Researcher: A threonine on a strand, with an isoleucine and a loop leucine nearby, marks the site on this bacterial N-acetyltransferase. The design is an 87-residue helical minibinder.

The target sequence is MRMRKPPPLTSDSMSNPSSGHPVVLNEDKRRFEANVDGSLAVAEFIKTKDKLILTHTEVPPALSGKGIASLLAKTALQYARSSGLRVMPLCPFMAGYMARHPEWESLLVPGINVA

The starting binder is QRLEERIERLFDALERKLKEDGLYAPEIAQYLRAMRRNGGTPREYARKFRLYYEDVIIPNFDPRDPEGRRAREFFAAAIASFRRLAQ

A model of the two together, with the target as the first chain:
């Protein structure tokens, strides 16, 4: 499944040009990572055969205000779309992100509301 | 006794039971920790645990497998406990 269509998690990701750092998928730790000069922001998940459950988002204070949390959210949602996964945004940040970006609404697990 | 303290004690008990039952599915431990970190009311916890139970645990944990049965029972008990706090 993770090899079906490469997600934009490689070094050629352009979703956050101001930092120059790509988002990396860490399968072993079940999280997306953005490492900016040694400070690590993460979006943690649980992946099943058909769902991406977004459980927690953490951005260190040193990276605050740089759009890193939104970069992680967009990358995770792009990954879910390209991987054929529905999304369960259990993390409050991720739920809020999807509420503000209705273009991702079709990825929600049926019965999940983002409010 | 304050509701927040009761919620914290319930999470403490759930984490202890997870270890004692020998549930070696790291995603269950991750889920529990994440729900605790995210916060919520007992009604919200009961609903989110139920959604995860129905949409993730039931389809992926076979009740004929001892670990699968324990995971199902763990979540059923957790949902019931949060519902009692919500009353």
């Amino acid at each position: 499944m993770r090899m079906r269509k490469p997600p934009p998690l490689t070094s050629d990701s352009m979703s956050n040009p101001s930092s120059g750092h790509p988002v990396v998928l860490n399968e072993d730790k079940r999280r997306f990572e953005a490492n900016v000069d040694g400070s690590l922001a993460v979006a943690e998940f649980i992946k099943t055969k058909d769902k991406l459950i977004l459980t927690h988002t953490e951005v260190p204070p040193a990276l605050s205000g740089k759009g890193i949390a939104s970069l992680l959210a967009k990358t995770a949602l792009q990954y879910a779309r390209s991987s054929g996964l529905r999304v369960m945004p259990l993390c409050p940040f991720m739920a809020g992100y999807m509420a503000r970006h209705p273009e991702w609404e079709s990825l929600l697990v049926p019965g999940i509301n983002v409010a | 006794q304050r509701l927040e303290e009761r919620i914290e004690r319930l999470f403490d008990a759930l984490e202890r039971k997870l270890k004692e039952d020998g549930l070696y599915a790291p995603e269950i431990a991750q889920y529990l920790r994440a729900m605790r970190r995210n916060g919520g009311t007992p009604r919200e916890y009961a609903r989110k645990f139920r959604l995860y139970y129905e949409d993730v645990i039931i389809p992926n944990f076979d009740p004929r497998d001892p670990e699968g049965r324990r995971a199902r029972e763990f979540f059923a008990a957790a949902i019931a406990s949060f519902r009692r706090l919500a009353q």

Modeller: All structures and binding changes here are computed predictions, with nothing measured in a lab.

Researcher: In the binder's second helix, A34 rests against that threonine, target T55. What does A34→T do?

Modeller: It brings a large predicted loss, and the binder has no reliable placement. Threonine branches close to the backbone, so it probably crowds a spot where alanine's methyl group fits.

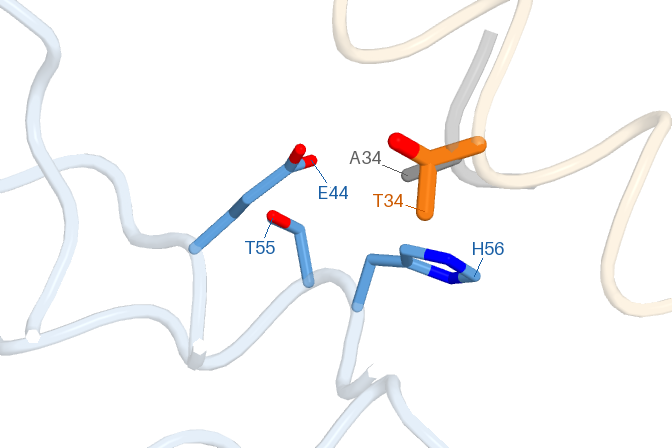
A34→T beside target E44, T55 and H56, with the old side chain gray, the new one orange and target residues blue. These views use one predicted model apiece and draw its polar contacts as dashes; the discussion ignores those that don't recur across predictions.

Researcher: Binder Q30, on the same helix, hydrogen-bonds to target R30, T55 and the backbone of F45, and touches I46. What about Q30→R?

Modeller: The predicted effect is negative. The docking is uncertain, but arginine would bring a positive charge near the target's R30 and remove glutamine's hydrogen-bond acceptor.

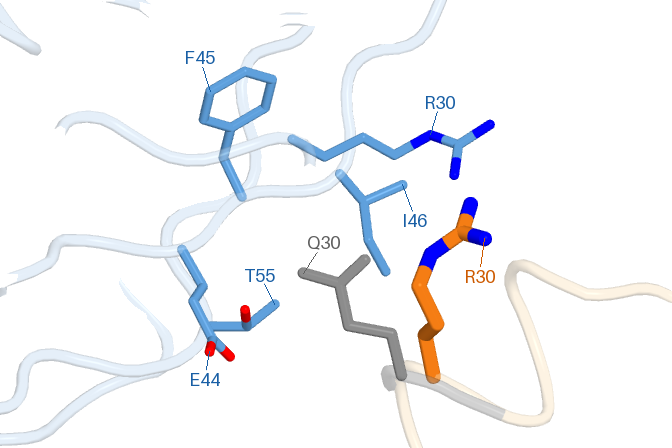
Q30→R with target R30, F45, I46 and T55.

Researcher: On the third helix, binder V56 contacts T48 in a target loop. How does V56→A fare?

Modeller: It is expected to help, and becomes the current lead. Alanine only grazes T48, while binder Y31 gains target I46 and I53, and binder K48 reaches target M88. Binder R37 loses its salt bridge to target E44, and binder N38 its bond to the target's T55 backbone. The smaller residue may let the helices settle differently.

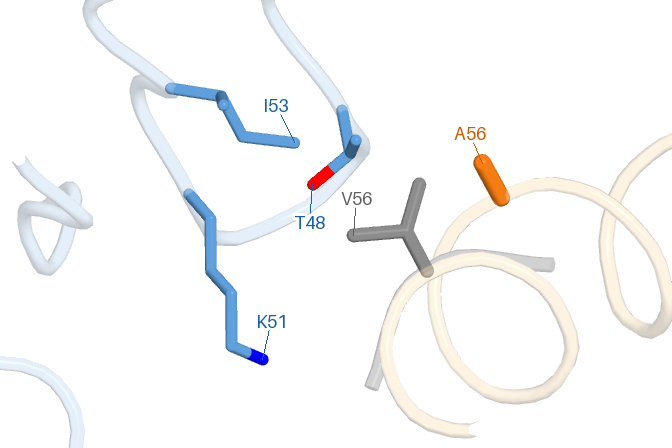
V56→A with target T48, K51 and I53.

Researcher: With A56 carried forward, what comes of Q30→L, at the glutamine that bonds to target R30, F45 and T55?

Modeller: That is predicted to destabilize the complex severely, and no dependable arrangement emerges. Leucine is similar in size, but its side chain cannot hydrogen-bond, which is the likely cost.

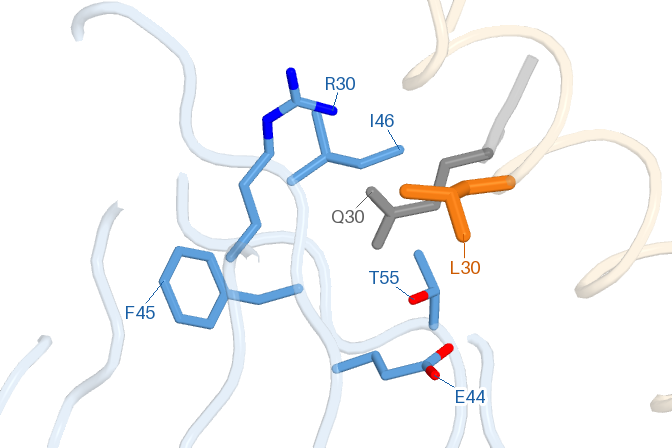
Q30→L among target R30, F45, I46 and T55.

Researcher: And Q30→H, which offers those same partners a polar ring?

Modeller: It is predicted to be very harmful. Histidine touches target I46 and T55 and bonds to T55, but the bonds to R30 and the F45 backbone disappear, as does binder K48's contact with target M88. The ring apparently cannot place its polar atoms as glutamine does.

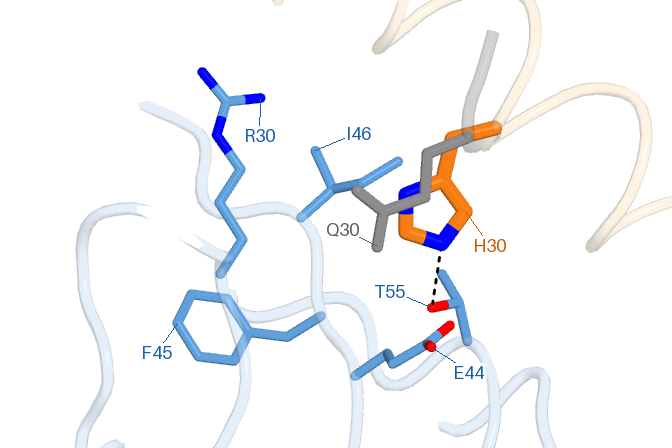
Q30→H near target R30, F45, I46 and T55.

Researcher: Binder E27, a helical turn earlier, lies against target I46. What happens with E27→L?

Modeller: The predicted effect is strongly negative, with no trustworthy structure to inspect. Although leucine seems a natural partner for isoleucine, this position may need a polar tip, with target R30 nearby.

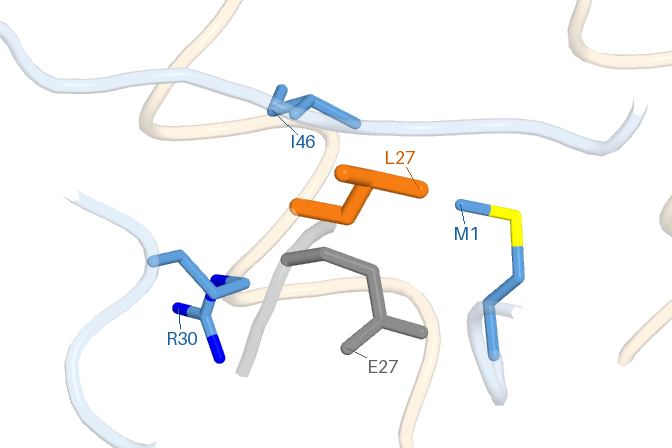
E27→L with target R30 and I46.

Researcher: In the current lead, binder A34 touches both T55 and L90 of the target. How about A34→I?

Modeller: It is expected to hurt badly. The binder cannot be placed with confidence, and I infer that a bulky, branched side chain keeps the helix from approaching the strand.

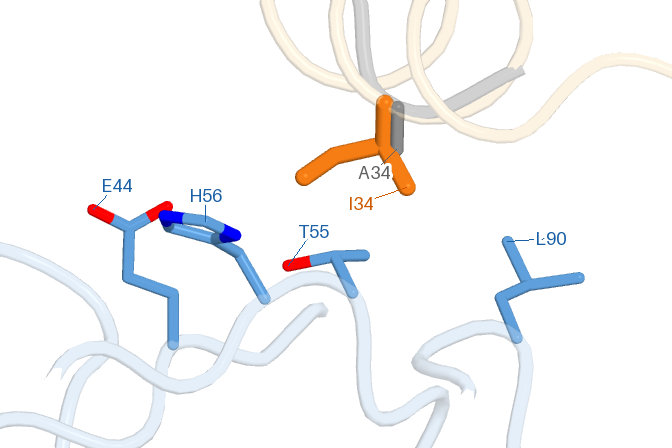
A34→I laid onto the earlier design's pose, with target T55, H56 and L90.

Researcher: Methionine is unbranched and flexible. What does A34→M do in that spot by target T55 and L90?

Modeller: The predicted loss is again large. The binder docks differently, with methionine against target P89, L90 and I112. That suggests the original position lacks room even for a flexible side chain.

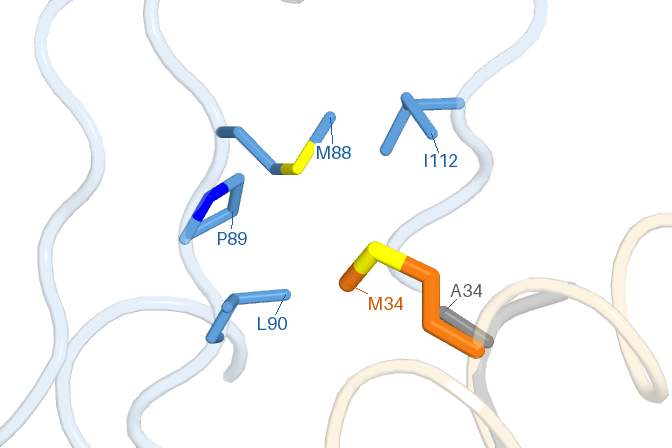
A34→M with the old binder laid onto the new pose, beside target P89, L90 and I112.

Researcher: Binder P26, in the second helix, only brushes target R30. What is the outcome of P26→D?

Modeller: The replacement is predicted to be harmful. Aspartate hardly reaches R30 either, so the contacts don't explain the loss.

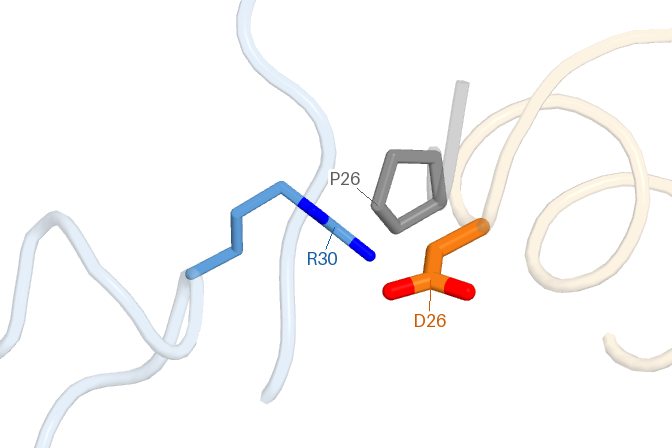
P26→D beside target R30.

Researcher: Back at the binder glutamate that leans on target I46, what about E27→Q?

Modeller: It is predicted to be harmless, with no real gain, so the current lead keeps E27. Glutamine retains the I46 contact. Set beside the leucine variant, this suggests that shape and polarity matter more here than charge.

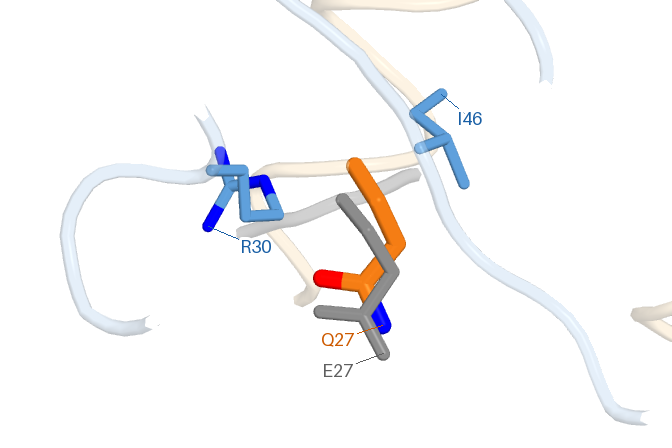
E27→Q with target R30 and I46.

Researcher: Binder D55, in the third helix, touches target K51 and forms a salt bridge with it, while sitting near the like-charged target D50. What does D55→K do?

Modeller: It gives a large predicted gain and joins A56 in the current lead. The binder shifts, and the lysine lies against target K51, M88 and V109, with a backbone hydrogen bond to K51 and a bond to the backbone of target P110. Binder R37 regains target E44, binder M35 meets target T55, and binder Q30 leans on target R30 but releases its T55 bond. Binder Y31 leaves target I46 and I53. Relief from D50's repulsion and the longer chain's packing may both contribute.

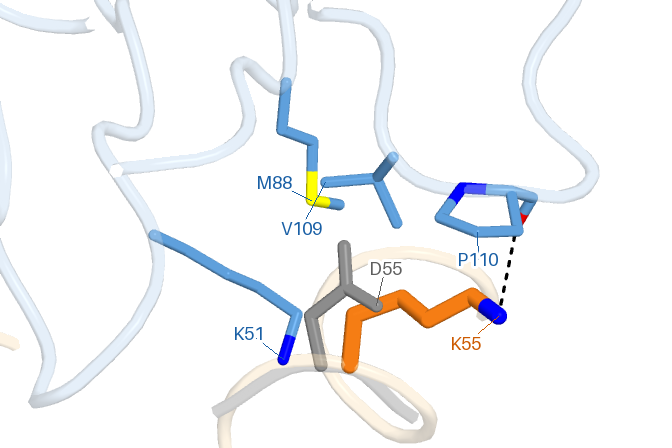
D55→K with the old binder laid onto the new pose, among target K51, M88, V109 and P110.

Researcher: Binder R37, on the second helix, now pairs with target E44 and rests on H56. How does R37→H compare?

Modeller: A strongly negative effect is predicted, and the docking becomes unreliable. Histidine is shorter and mostly uncharged, so it probably cannot maintain the salt bridge.

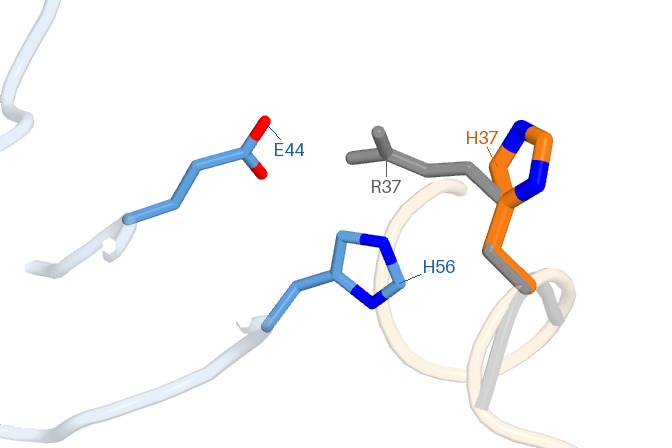
R37→H laid onto the earlier design's pose, with target E44 and H56.

Researcher: Binder Q30 still bonds to target R30 and the F45 backbone, and touches I46. What does Q30→R do in this background?

Modeller: Here it is predicted to destabilize the complex greatly. No credible placement results, and the likely trouble is again a long cation facing the target's arginine.

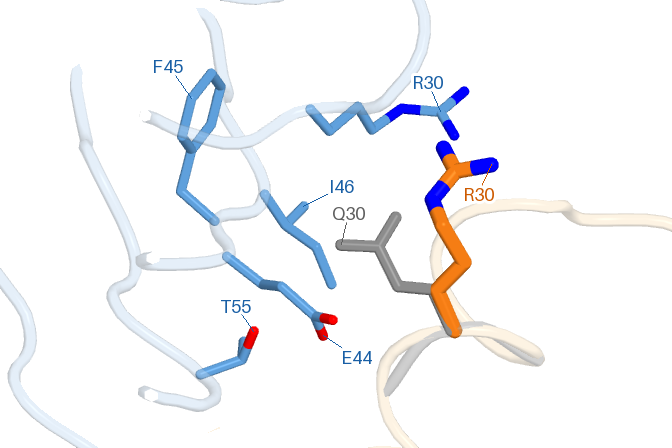
Q30→R laid onto the earlier design's pose, with target R30, F45 and I46.

Researcher: And Q30→K, with a slimmer side chain among those same partners?

Modeller: That too is expected to hurt a great deal, and leaves the binding mode unresolved. Lysine's charged tip cannot accept a hydrogen bond. All the replacements here point to a need for glutamine's amide, which donates and accepts at a particular reach.

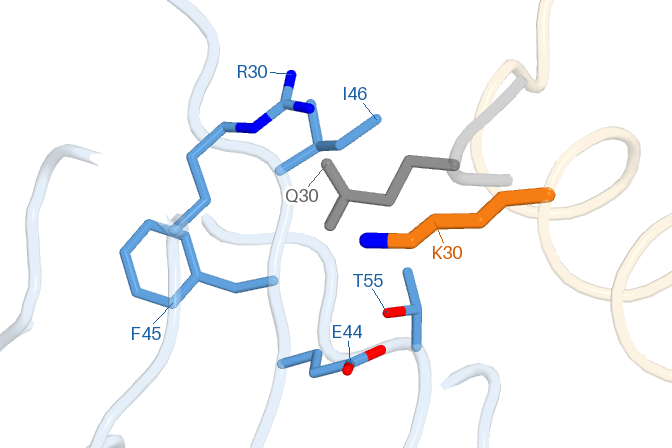
Q30→K with target R30, F45 and I46.

Researcher: Binder K55 lies along target K51, M88 and V109 and bonds to the P110 backbone. What follows from K55→H?

Modeller: It is predicted to stabilize the complex, so the current lead takes H55. The ring keeps the packing without lysine's hydrogen bonds. Binder L51 gains target I112, while binder Y31 loses target L90. Since lysine and histidine both improve on aspartate, packing without a negative charge seems to matter more than a positive charge.

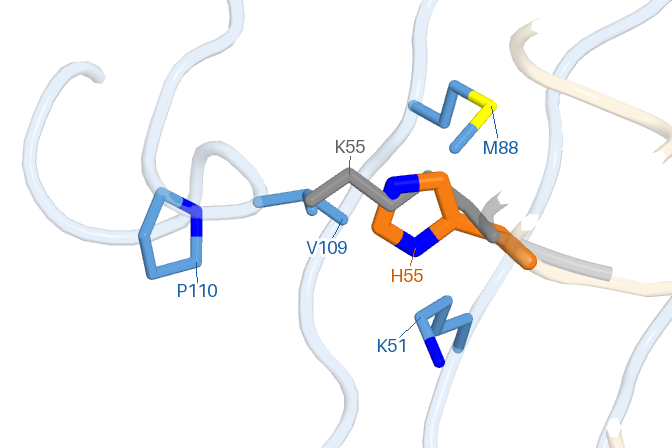
K55→H with target K51, M88, V109 and P110.

Researcher: Binder P26 still scarcely meets target R30. What does P26→D do with H55 in place?

Modeller: The predicted effect is neutral, and proline stays. Aspartate now forms a salt bridge with R30, but an exposed ion pair may only repay the cost of displacing water.

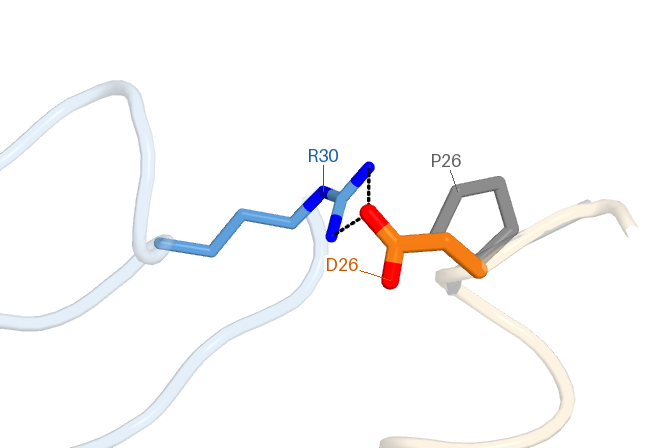
P26→D next to target R30.

Researcher: Which design ranks highest overall?

Modeller: The one carrying D55→H + V56→A, which shows a large predicted gain over the start and a confidently modelled interface.

Its sequence is QRLEERIERLFDALERKLKEDGLYAPEIAQYLRAMRRNGGTPREYARKFRLYYEHAIIPNFDPRDPEGRRAREFFAAAIASFRRLAQ

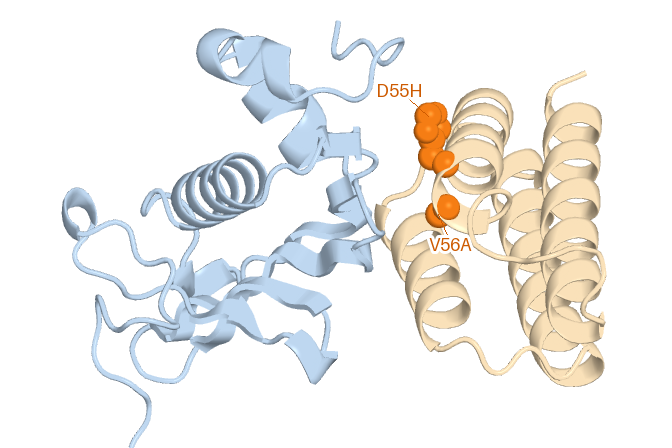
The whole final complex, with the target pale blue, the binder pale orange and side chains that differ from the start as orange spheres.

Researcher: So what does this target want from a binder?

Modeller: On the binder's second helix, the predictions favor glutamine at 30, bonding to target R30 and the F45 backbone, a small alanine at 34 against target T55, and arginine at 37 reaching target E44. Position 27 suits a polar glutamate or glutamine beside target I46.

On the third helix, they favor alanine over valine at 56, and a residue at 55 that covers target K51, M88 and V109, with histidine ahead of lysine. Binder K48, L51 and Y52 also gather around target L90 in the final model, though no variant tests them.

The predictions argue against extra bulk at 34, losing the amide at 30, leucine at 27, histidine at 37 and aspartate at 55, near target D50. A new salt bridge alone, as at 26, is no assurance of a predicted gain.